# Side-chain swaps in a minibinder for a Panacea domain protein

The binder covers a helical patch and its neighboring loops on the antitoxin SocA-like Panacea domain-containing protein from Cyanophyceae. This surface mixes aromatic rings with charged side chains, many of them acidic.

Target sequence: MPIQFQFHPKKAVEAAAVLLKLHKKPMKYLGLVKMLYRADRLALERMDYPITGDNYLSMDYGPVLSRVYDLIKGKPIDNALPIWSEFISSPQDYGVELLKDPGNGELCAEEEDILQEVYKQFGELEPFRVAEWTDDLPEWQDPHGSAIPIPVEEILKNLGKSHEEITEIQQEAIREAYLDKVLND

Starting binder, 90 residues: MSEEEKRRVAELGKILYAGAYAQIIIRGRAKGLSEEEIQRYLRVLDKVFDDPDYVERAAKFVKRGMPIEELVEFVIESVEIADEKIRRAQ

The predicted pose of the binder on its target:
């Protein structure tokens, strides 16, 4: 079965807010989703689970977070859009900005450190140089104007996770989804 | 790089430069920036294009089907980033 993490809308908002606070001006939303992909990839590497729990797509200019991308565009995703839009603006000139501070109650210290590290590496690079770095990611496939899903399993293999580690990560994702279903029914 | 490919990259560079130039003026005036501040951003645009590989990096995205107007937005972001670096160094 494919590995499927639970999407955490408020946690995604808090992660985006870390990057937006560091940027201190409207941020192009493709840059935002690219940095969030990097942050989730680092979290998978270091913590065996992602920050946002999103699905990933190969797009023309690199990997993006599918649900965050849709939320930026104003597309309703379950009940996540009201949570997102309270804190993150609609796009203007391809940019978004923080409307108010969501706090950091959903982030642990390591997740916040990862986001700050990603911003330091990428937030001050011009966009085409950031895109060069994403071209080196083995999981990215050139979609030729469309979008191609990036399986979490492929990301984990490219991070050097063993079969046993990937199996353990899959089991944890299944347990998380079950607990969420039970607690929210 | 072939002579044909060099010509295509040079043409793209002219399109991106012209598009970003126009948008800096249009948006700068809409925001009430002085002509001196707009000219400062246009000088930063020139510095961004001084990188001999900049347009070659952008050319990869034309091959991938990215619309020119999105590429122009990336050029404007490049100007903003370069401007921030210049001001921070002063």
């Amino acid at each position: 079965m494919p590995i499927q993490f639970q999407f955490h809308p408020k946690k995604a908002v808090e992660a985006a807010a870390v990057l937006l606070k560091l940027h201190k001006k409207p941020m192009k939303y493709l840059g935002l989703v690219k940095m969030l992909y990097r942050a989730d990839r680092l979290a998978l590497e270091r913590m065996d689970y992602p920050i946002t729990g999103d699905n990933y797509l190969s797009m023309d200019y690199g990997p993006v977070l599918s649900r965050v991308y849709d939320l930026i565009k104003g597309k309703p995703i379950d009940n996540a859009l009201p949570i997102w839009s309270e804190f993150i603006s609609s796009p203007q000139d391809y940019g978004v900005e923080l409307l108010k501070d969501p706090g950091n109650g959903e982030l642990c210290a390591e997740e916040e450190d990862i986001l700050q590290e990603v911003y330091k590496q990428f937030g001050e690079l011009e966009p085409f140089r950031v895109a060069e770095w994403t071209d080196d990611l083995p999981e990215w496939q050139d979609p030729h104007g469309s979008a191609i899903p990036i399986p979490v399993e492929e990301i984990l293999k490219n991070l050097g996770k063993s079969h046993e580690e990937i199996t353990e990560i899959q089991q944890e994702a299944i347990r998380e989804a079950y607990l969420d279903k039970v607690l929210n029914d | 790089m072939s002579e044909e490919e060099k010509r295509r990259v040079a043409e793209l560079g002219k399109i991106l430069y012209a598009g970003a130039y126009a948008q800096i003026i249009i948006r700068g005036r809409a925001k009430g920036l002085s002509e001196e501040e707009i000219q400062r951003y246009l000088r930063v645009l020139d510095k961004v294009f001084d990188d001999p590989d900049y347009v070659e990096r952008a050319a990869k995205f034309v091959k991938r089907g990215m619309p020119i107007e999105e590429l122009v937005e990336f050029v404007i972001e490049s100007v903003e980033i370069a401007d921030e670096k210049i001001r921070r160094a002063q």

All structures and outcomes here are computed predictions, and none comes from an experiment. Each round makes one or more swaps in the template, meaning the best design so far, and is compared with it. Swaps always refer to binder residues.

## 1. S78D

The predicted effect of S78D, in helix 4, is strongly negative. Ser78 grazes the target's Glu126 and Pro127, whereas the variant cannot be placed reliably on the target. Aspartate would put a negative charge beside Glu126, so repulsion is a likely cause. The starting design remains the template.

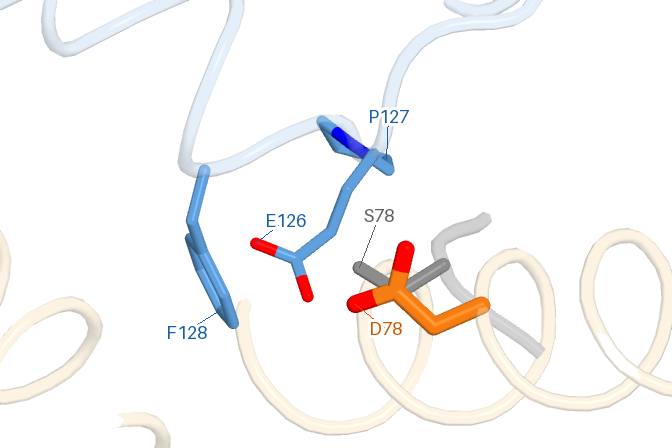
S78D is shown with the old side chain in gray, the new one in orange, and target residues Glu126, Pro127 and Phe128 in blue. These views use one predicted model apiece and draw its polar contacts as dashes; the text follows the consensus of the predictions, so the two can differ.

## 2. E69D

E69D, also in helix 4, scores above the template and replaces it. Glu69 only brushes the target's Tyr94, while Asp69 forms a hydrogen bond with it. Aspartate is one methylene shorter, which may position the same carboxylate group better. Elsewhere, binder Val75 gains contact with target Phe128.

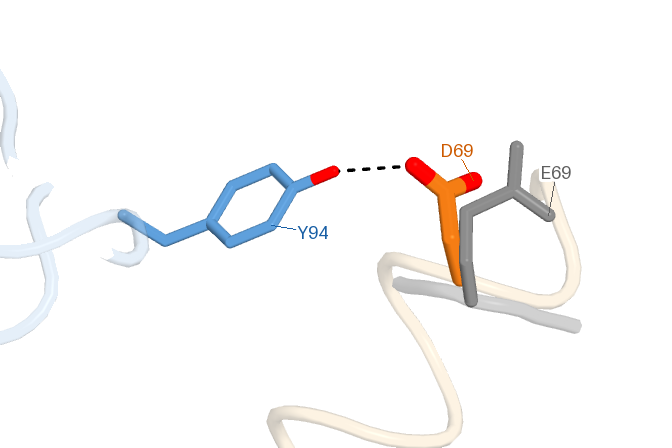
E69D is shown beside target Tyr94.

## 3. D69L

With D69L, the design is expected to be a weaker binder, so Asp69 stays. Leucine's side chain cannot hydrogen bond to target Tyr94 and finds no lasting contact of its own. Binder Val75 also loses its contact with target Phe128. This supports a role for a well-placed polar group at position 69.

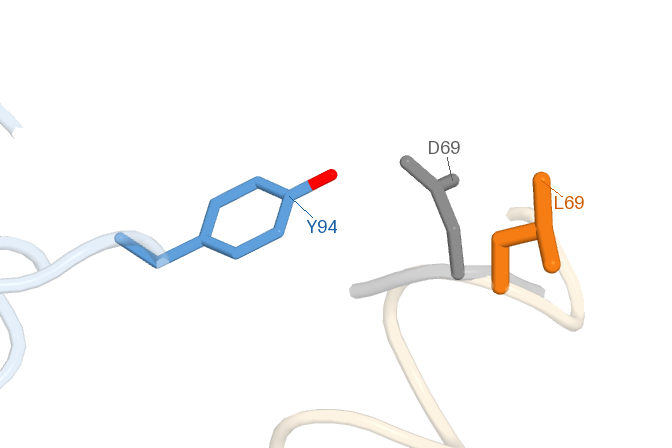
D69L is shown with target Tyr94.

## 4. R27K and D53E

Together, R27K in helix 1 and D53E in helix 3 are computed to be favorable, and both are carried forward. Arg27 has no stable partner on the target, but Lys27 forms a salt bridge with its Asp93. Binder Asp69 and Glu73 also settle against target Tyr94 and Asp93, respectively. Position 53 makes no lasting target contact in either form. The new bridge is a plausible explanation, though neither swap is tested alone.

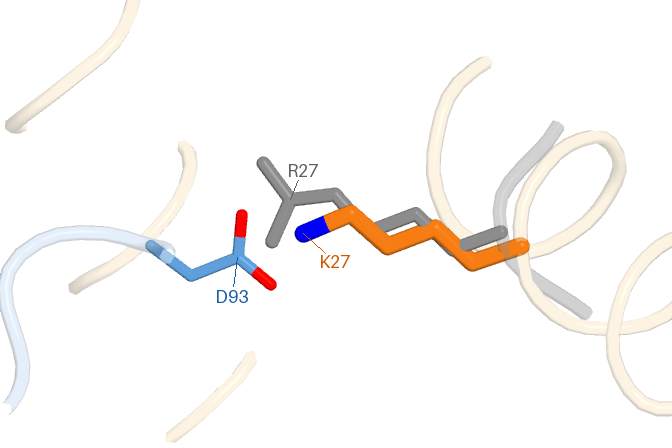
R27K is shown with target Asp93.

## 5. E77K and S78L

The helix 4 pair E77K and S78L scores far below the template and is dropped. Glu77 lies against target Lys28 and Pro127, and Ser78 skims target residues 126 to 128. The variant has no dependable modelled complex. Lysine may repel Lys28, and leucine may crowd the surface, but their effects cannot be separated.

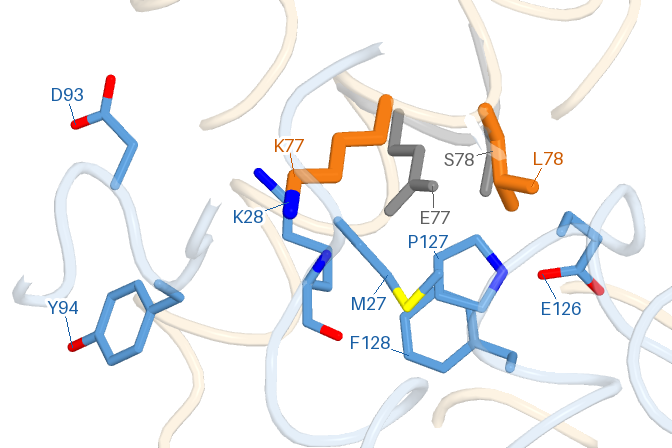
The E77K and S78L variant is laid onto the earlier design's pose, with target residues including Lys28, Glu126, Pro127 and Phe128.

## 6. K27Y

K27Y is inferior by the score, and the template keeps its lysine. The salt bridge to target Asp93 becomes a hydrogen bond from a neutral tyrosine. Losing the charge attraction probably matters, although arginine forms no such bridge here, so side-chain geometry seems to count too.

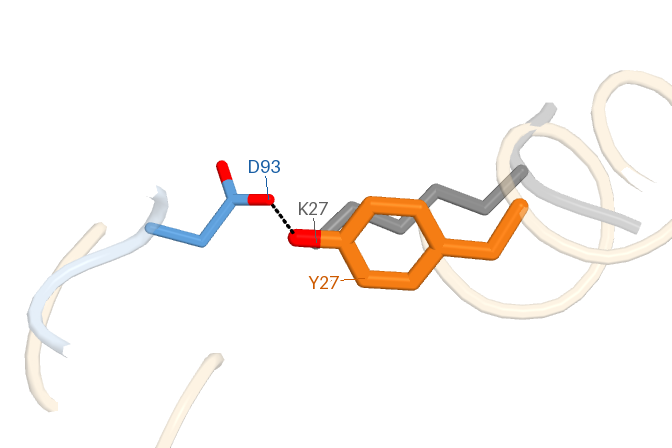
K27Y is shown next to target Asp93.

## 7. L71S

L71S, in helix 4, has a positive predicted effect and joins the template. Leu71 rests against target Phe128, which the smaller serine hardly reaches. Binder Arg57 and Phe61 now pack against target Phe128 and Tyr61, respectively, while binder Arg64 loses a hydrogen bond to the backbone of target Asp60. Less bulk at position 71 may let helix 3 sit more comfortably against the aromatic rings.

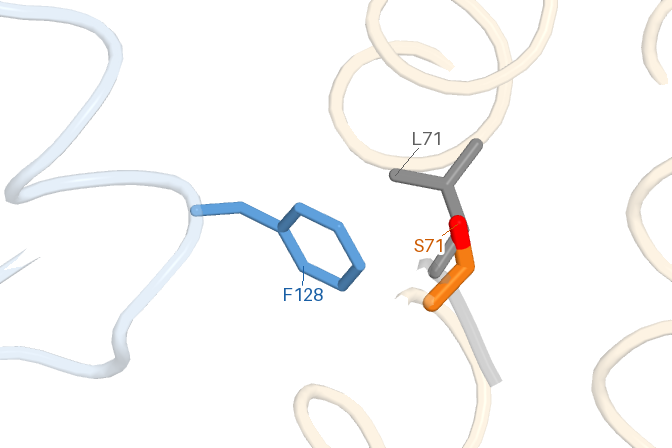
L71S is shown with target Phe128.

## 8. K60R, F61M and E73I

Combining K60R and F61M in helix 3 with E73I in helix 4 is computed to be highly unfavorable, and none is kept. Lys60 bridges to target Glu132 and Asp135, but arginine pairs only with Glu132. Met61 retains the phenylalanine's contacts with target Tyr61, Phe128 and Ala131 while losing Glu132. Ile73 still touches target Lys28 but cannot reproduce glutamate's salt bridge to it. The lost charge pairs and the lost ring could each contribute.

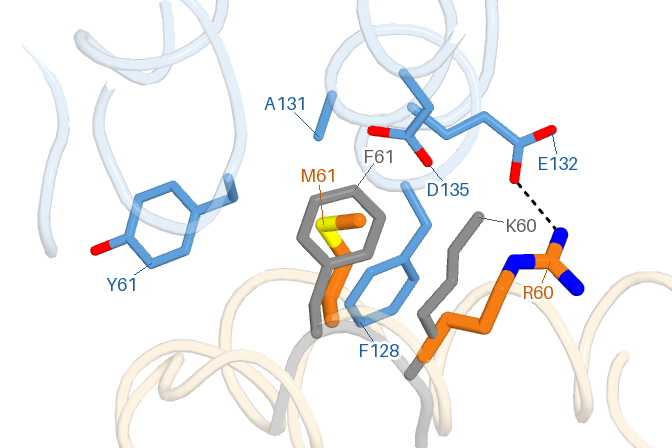
F61M and K60R are shown with target Tyr61, Phe128, Ala131, Glu132 and Asp135.

## 9. R57E

R57E, in helix 3, is expected to give a much weaker binder, so the template stands. Arg57 forms a salt bridge with target Glu126 and lies along Phe128, Arg129 and Glu132. Of these, glutamate keeps only Phe128, and binder Lys60 also loses its bridges to target Glu132 and Asp135. An acid among the target's acids appears to disturb contacts beyond its own position.

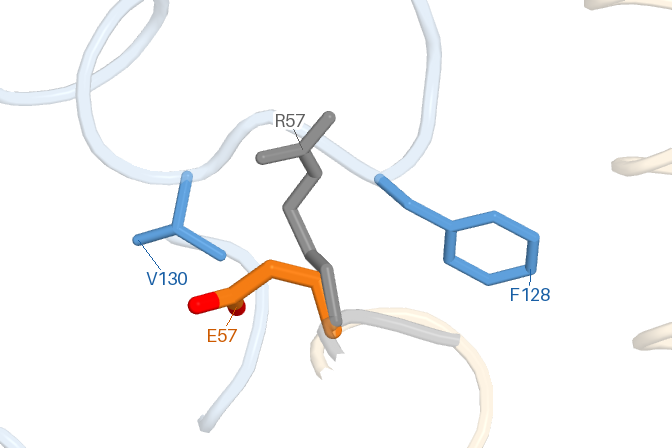
R57E is shown with target Phe128 and Val130, with the old binder laid onto the new pose.

## 10. E70D

E70D, in helix 4, scores below the template and is set aside. Glu70 leans on target Tyr94, while aspartate makes only glancing contact with it and with target Leu30 and Tyr61. Binder Asp69 also loses its hold on Tyr94. A new salt bridge from binder Lys31 to target Asp93 apparently does not compensate. The shortening that helps at position 69 thus hurts one residue along.

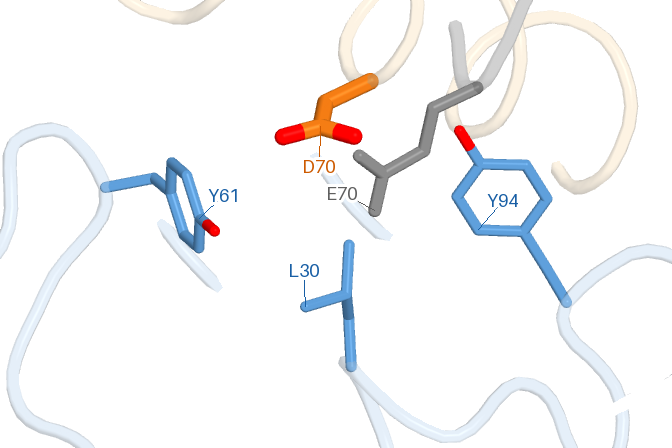
E70D is shown among target Leu30, Tyr61 and Tyr94.

## 11. S71A, E80K and E84K

The helix 4 combination of S71A, E80K and E84K is superior by the score and becomes the template. Alanine, like serine, just reaches target Phe128. Neither new lysine holds a target contact, and Glu84's faint touch on target Lys25 disappears. Binder Glu77, however, trades packing against target Lys28 for a salt bridge with Lys25. Removing nearby acids may encourage that pairing, but no single swap can take the credit.

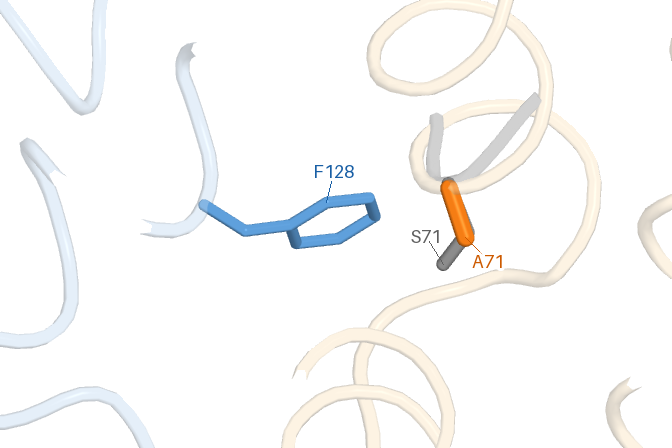
S71A is shown beside target Phe128.

## 12. F49M and F74N

For F49M in helix 2 with F74N in helix 4, the predicted effect is negative, and neither is retained. Position 49 has no persistent target contact before or after. Phe74 spans target Lys28, Leu30, Pro127 and Phe128, while the small, polar asparagine reaches only the last two. Binder Ser78 also loses the hydrogen bond it makes to target Glu126 in the template. Reduced hydrophobic coverage is a reasonable explanation.

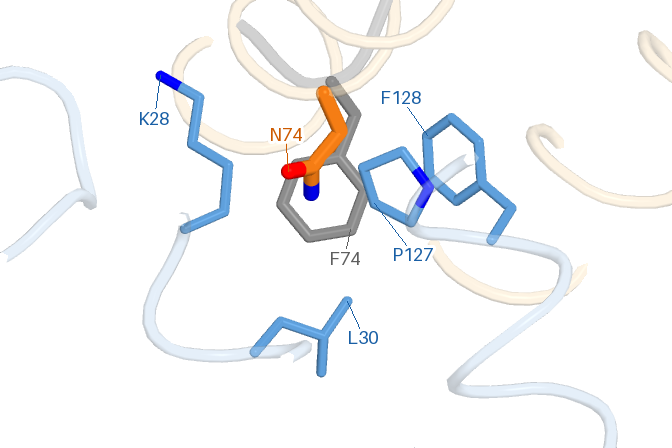
F74N is shown with target Lys28, Leu30, Pro127 and Phe128.

## 13. R64E

R64E, in helix 3, is far inferior by the score, so arginine stays. Arg64 pairs with target Asp135, and the glutamate variant yields no trustworthy arrangement of the two proteins. As at position 57, the reversal probably turns attraction to an acidic surface into repulsion.

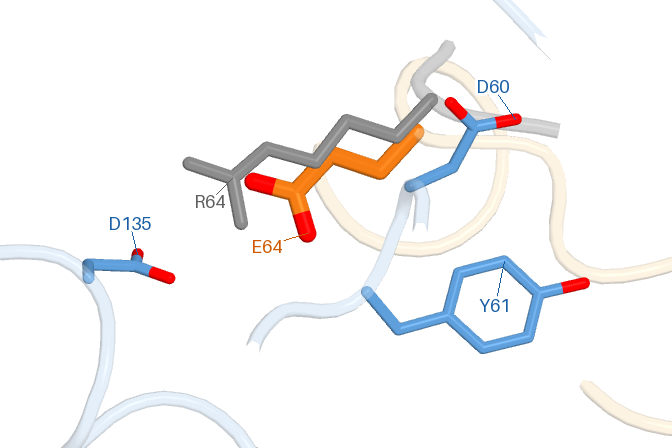
The R64E variant is laid onto the earlier design's pose, near target Asp60, Tyr61 and Asp135.

## 14. K47E, V62I and F74N

A design carrying K47E in helix 2, V62I in helix 3 and F74N is expected to be a weaker binder and is not adopted. Positions 47 and 62 have no steady hold on the target in either form. Asn74 again gives up target Lys28 and Leu30, and binder Arg57 loses a salt bridge to target Glu132. Two setbacks sharing F74N cast suspicion on that swap without isolating it.

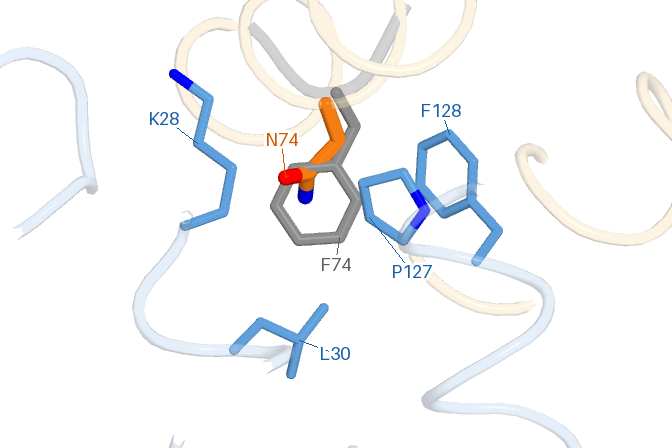
F74N is shown against target Lys28, Leu30, Pro127 and Phe128.

## 15. E70V

E70V is computed to be very unfavorable, and Glu70 remains. Valine still lies against target Tyr94, but binder Asp69, Glu73 and Phe74 lose their packing against target Tyr94, Asp93 and Lys28, respectively. Together with E70D, this suggests that glutamate's length helps its neighbors stay in place, though the contacts do not fully explain so large a drop.

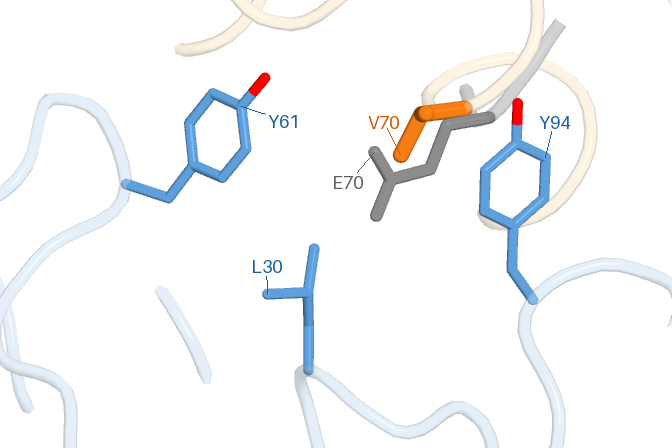
E70V is shown with target Leu30, Tyr61 and Tyr94.

## 16. Y54F

Y54F, in helix 3, scores about level with the template, which keeps tyrosine. Both rings rest against target Glu126 and Phe128, so the hydroxyl seems to add little. A new backbone hydrogen bond from binder Met66 to target Tyr61 brings no evident advantage.

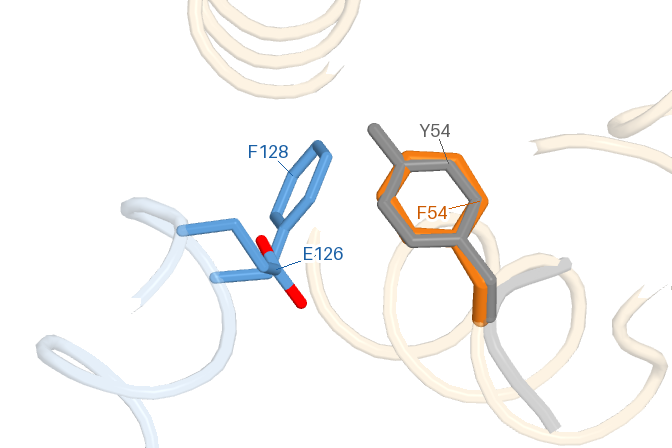
Y54F is shown beside target Glu126 and Phe128.

## 17. A71L, E73H and S78H

The joint predicted effect of A71L, E73H and S78H, all in helix 4, is strongly negative, and the template is unchanged. With no reliable placement for the variant, only the old contacts offer clues. Leucine restores bulk near target Phe128, His73 replaces the acid that pairs with target Lys28, and His78 puts a ring where serine hydrogen bonds to target Glu126. Any of these could be responsible.

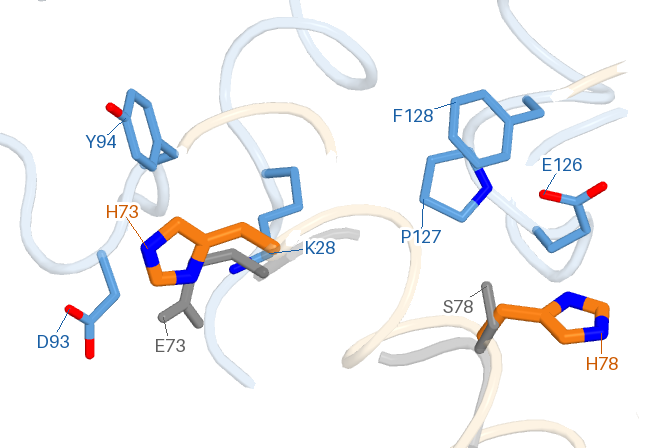
E73H and S78H are shown with target Lys28, Asp93, Tyr94, Glu126, Pro127 and Phe128.

## What this target wants from a binder

The best design is the template from round 11, which scores far above the start and has a confidently predicted interface. It carries R27K, D53E, E69D, L71A, E80K and E84K.

Final sequence: MSEEEKRRVAELGKILYAGAYAQIIIKGRAKGLSEEEIQRYLRVLDKVFDDPEYVERAAKFVKRGMPIDEAVEFVIESVKIADKKIRRAQ

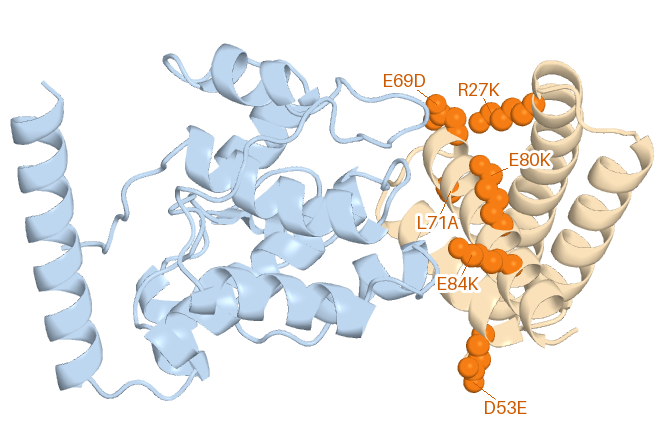
The whole final complex is shown with the target in pale blue, the binder in pale orange, and side chains that differ from the start as orange spheres.

The predictions favor a binder that surrounds target Phe128 with aromatic rings at positions 54, 61 and 74, supported by Ala58 and Val75. Either tyrosine or phenylalanine serves at 54. Small side chains suit the nearby positions, with alanine or serine at 71 and serine at 78.

Around this core, the favored charges complement the target's. Binder Arg57, Lys60 and Arg64 face target Glu126, Glu132 and Asp135, and binder Lys27 meets target Asp93. On helix 4, Glu73 and Glu77 pair with target Lys28 and Lys25, while a short acid at 69 and a longer one at 70 engage target Tyr94.

The predictions argue against acids at 57, 64 or 78, shorter side chains at 70, leucine at 69 or 71, and tyrosine at 27. With less certainty, since these swaps come in groups, they also disfavor bulk at 78, losing the rings at 61 and 74, and removing the acids at 73 and 77.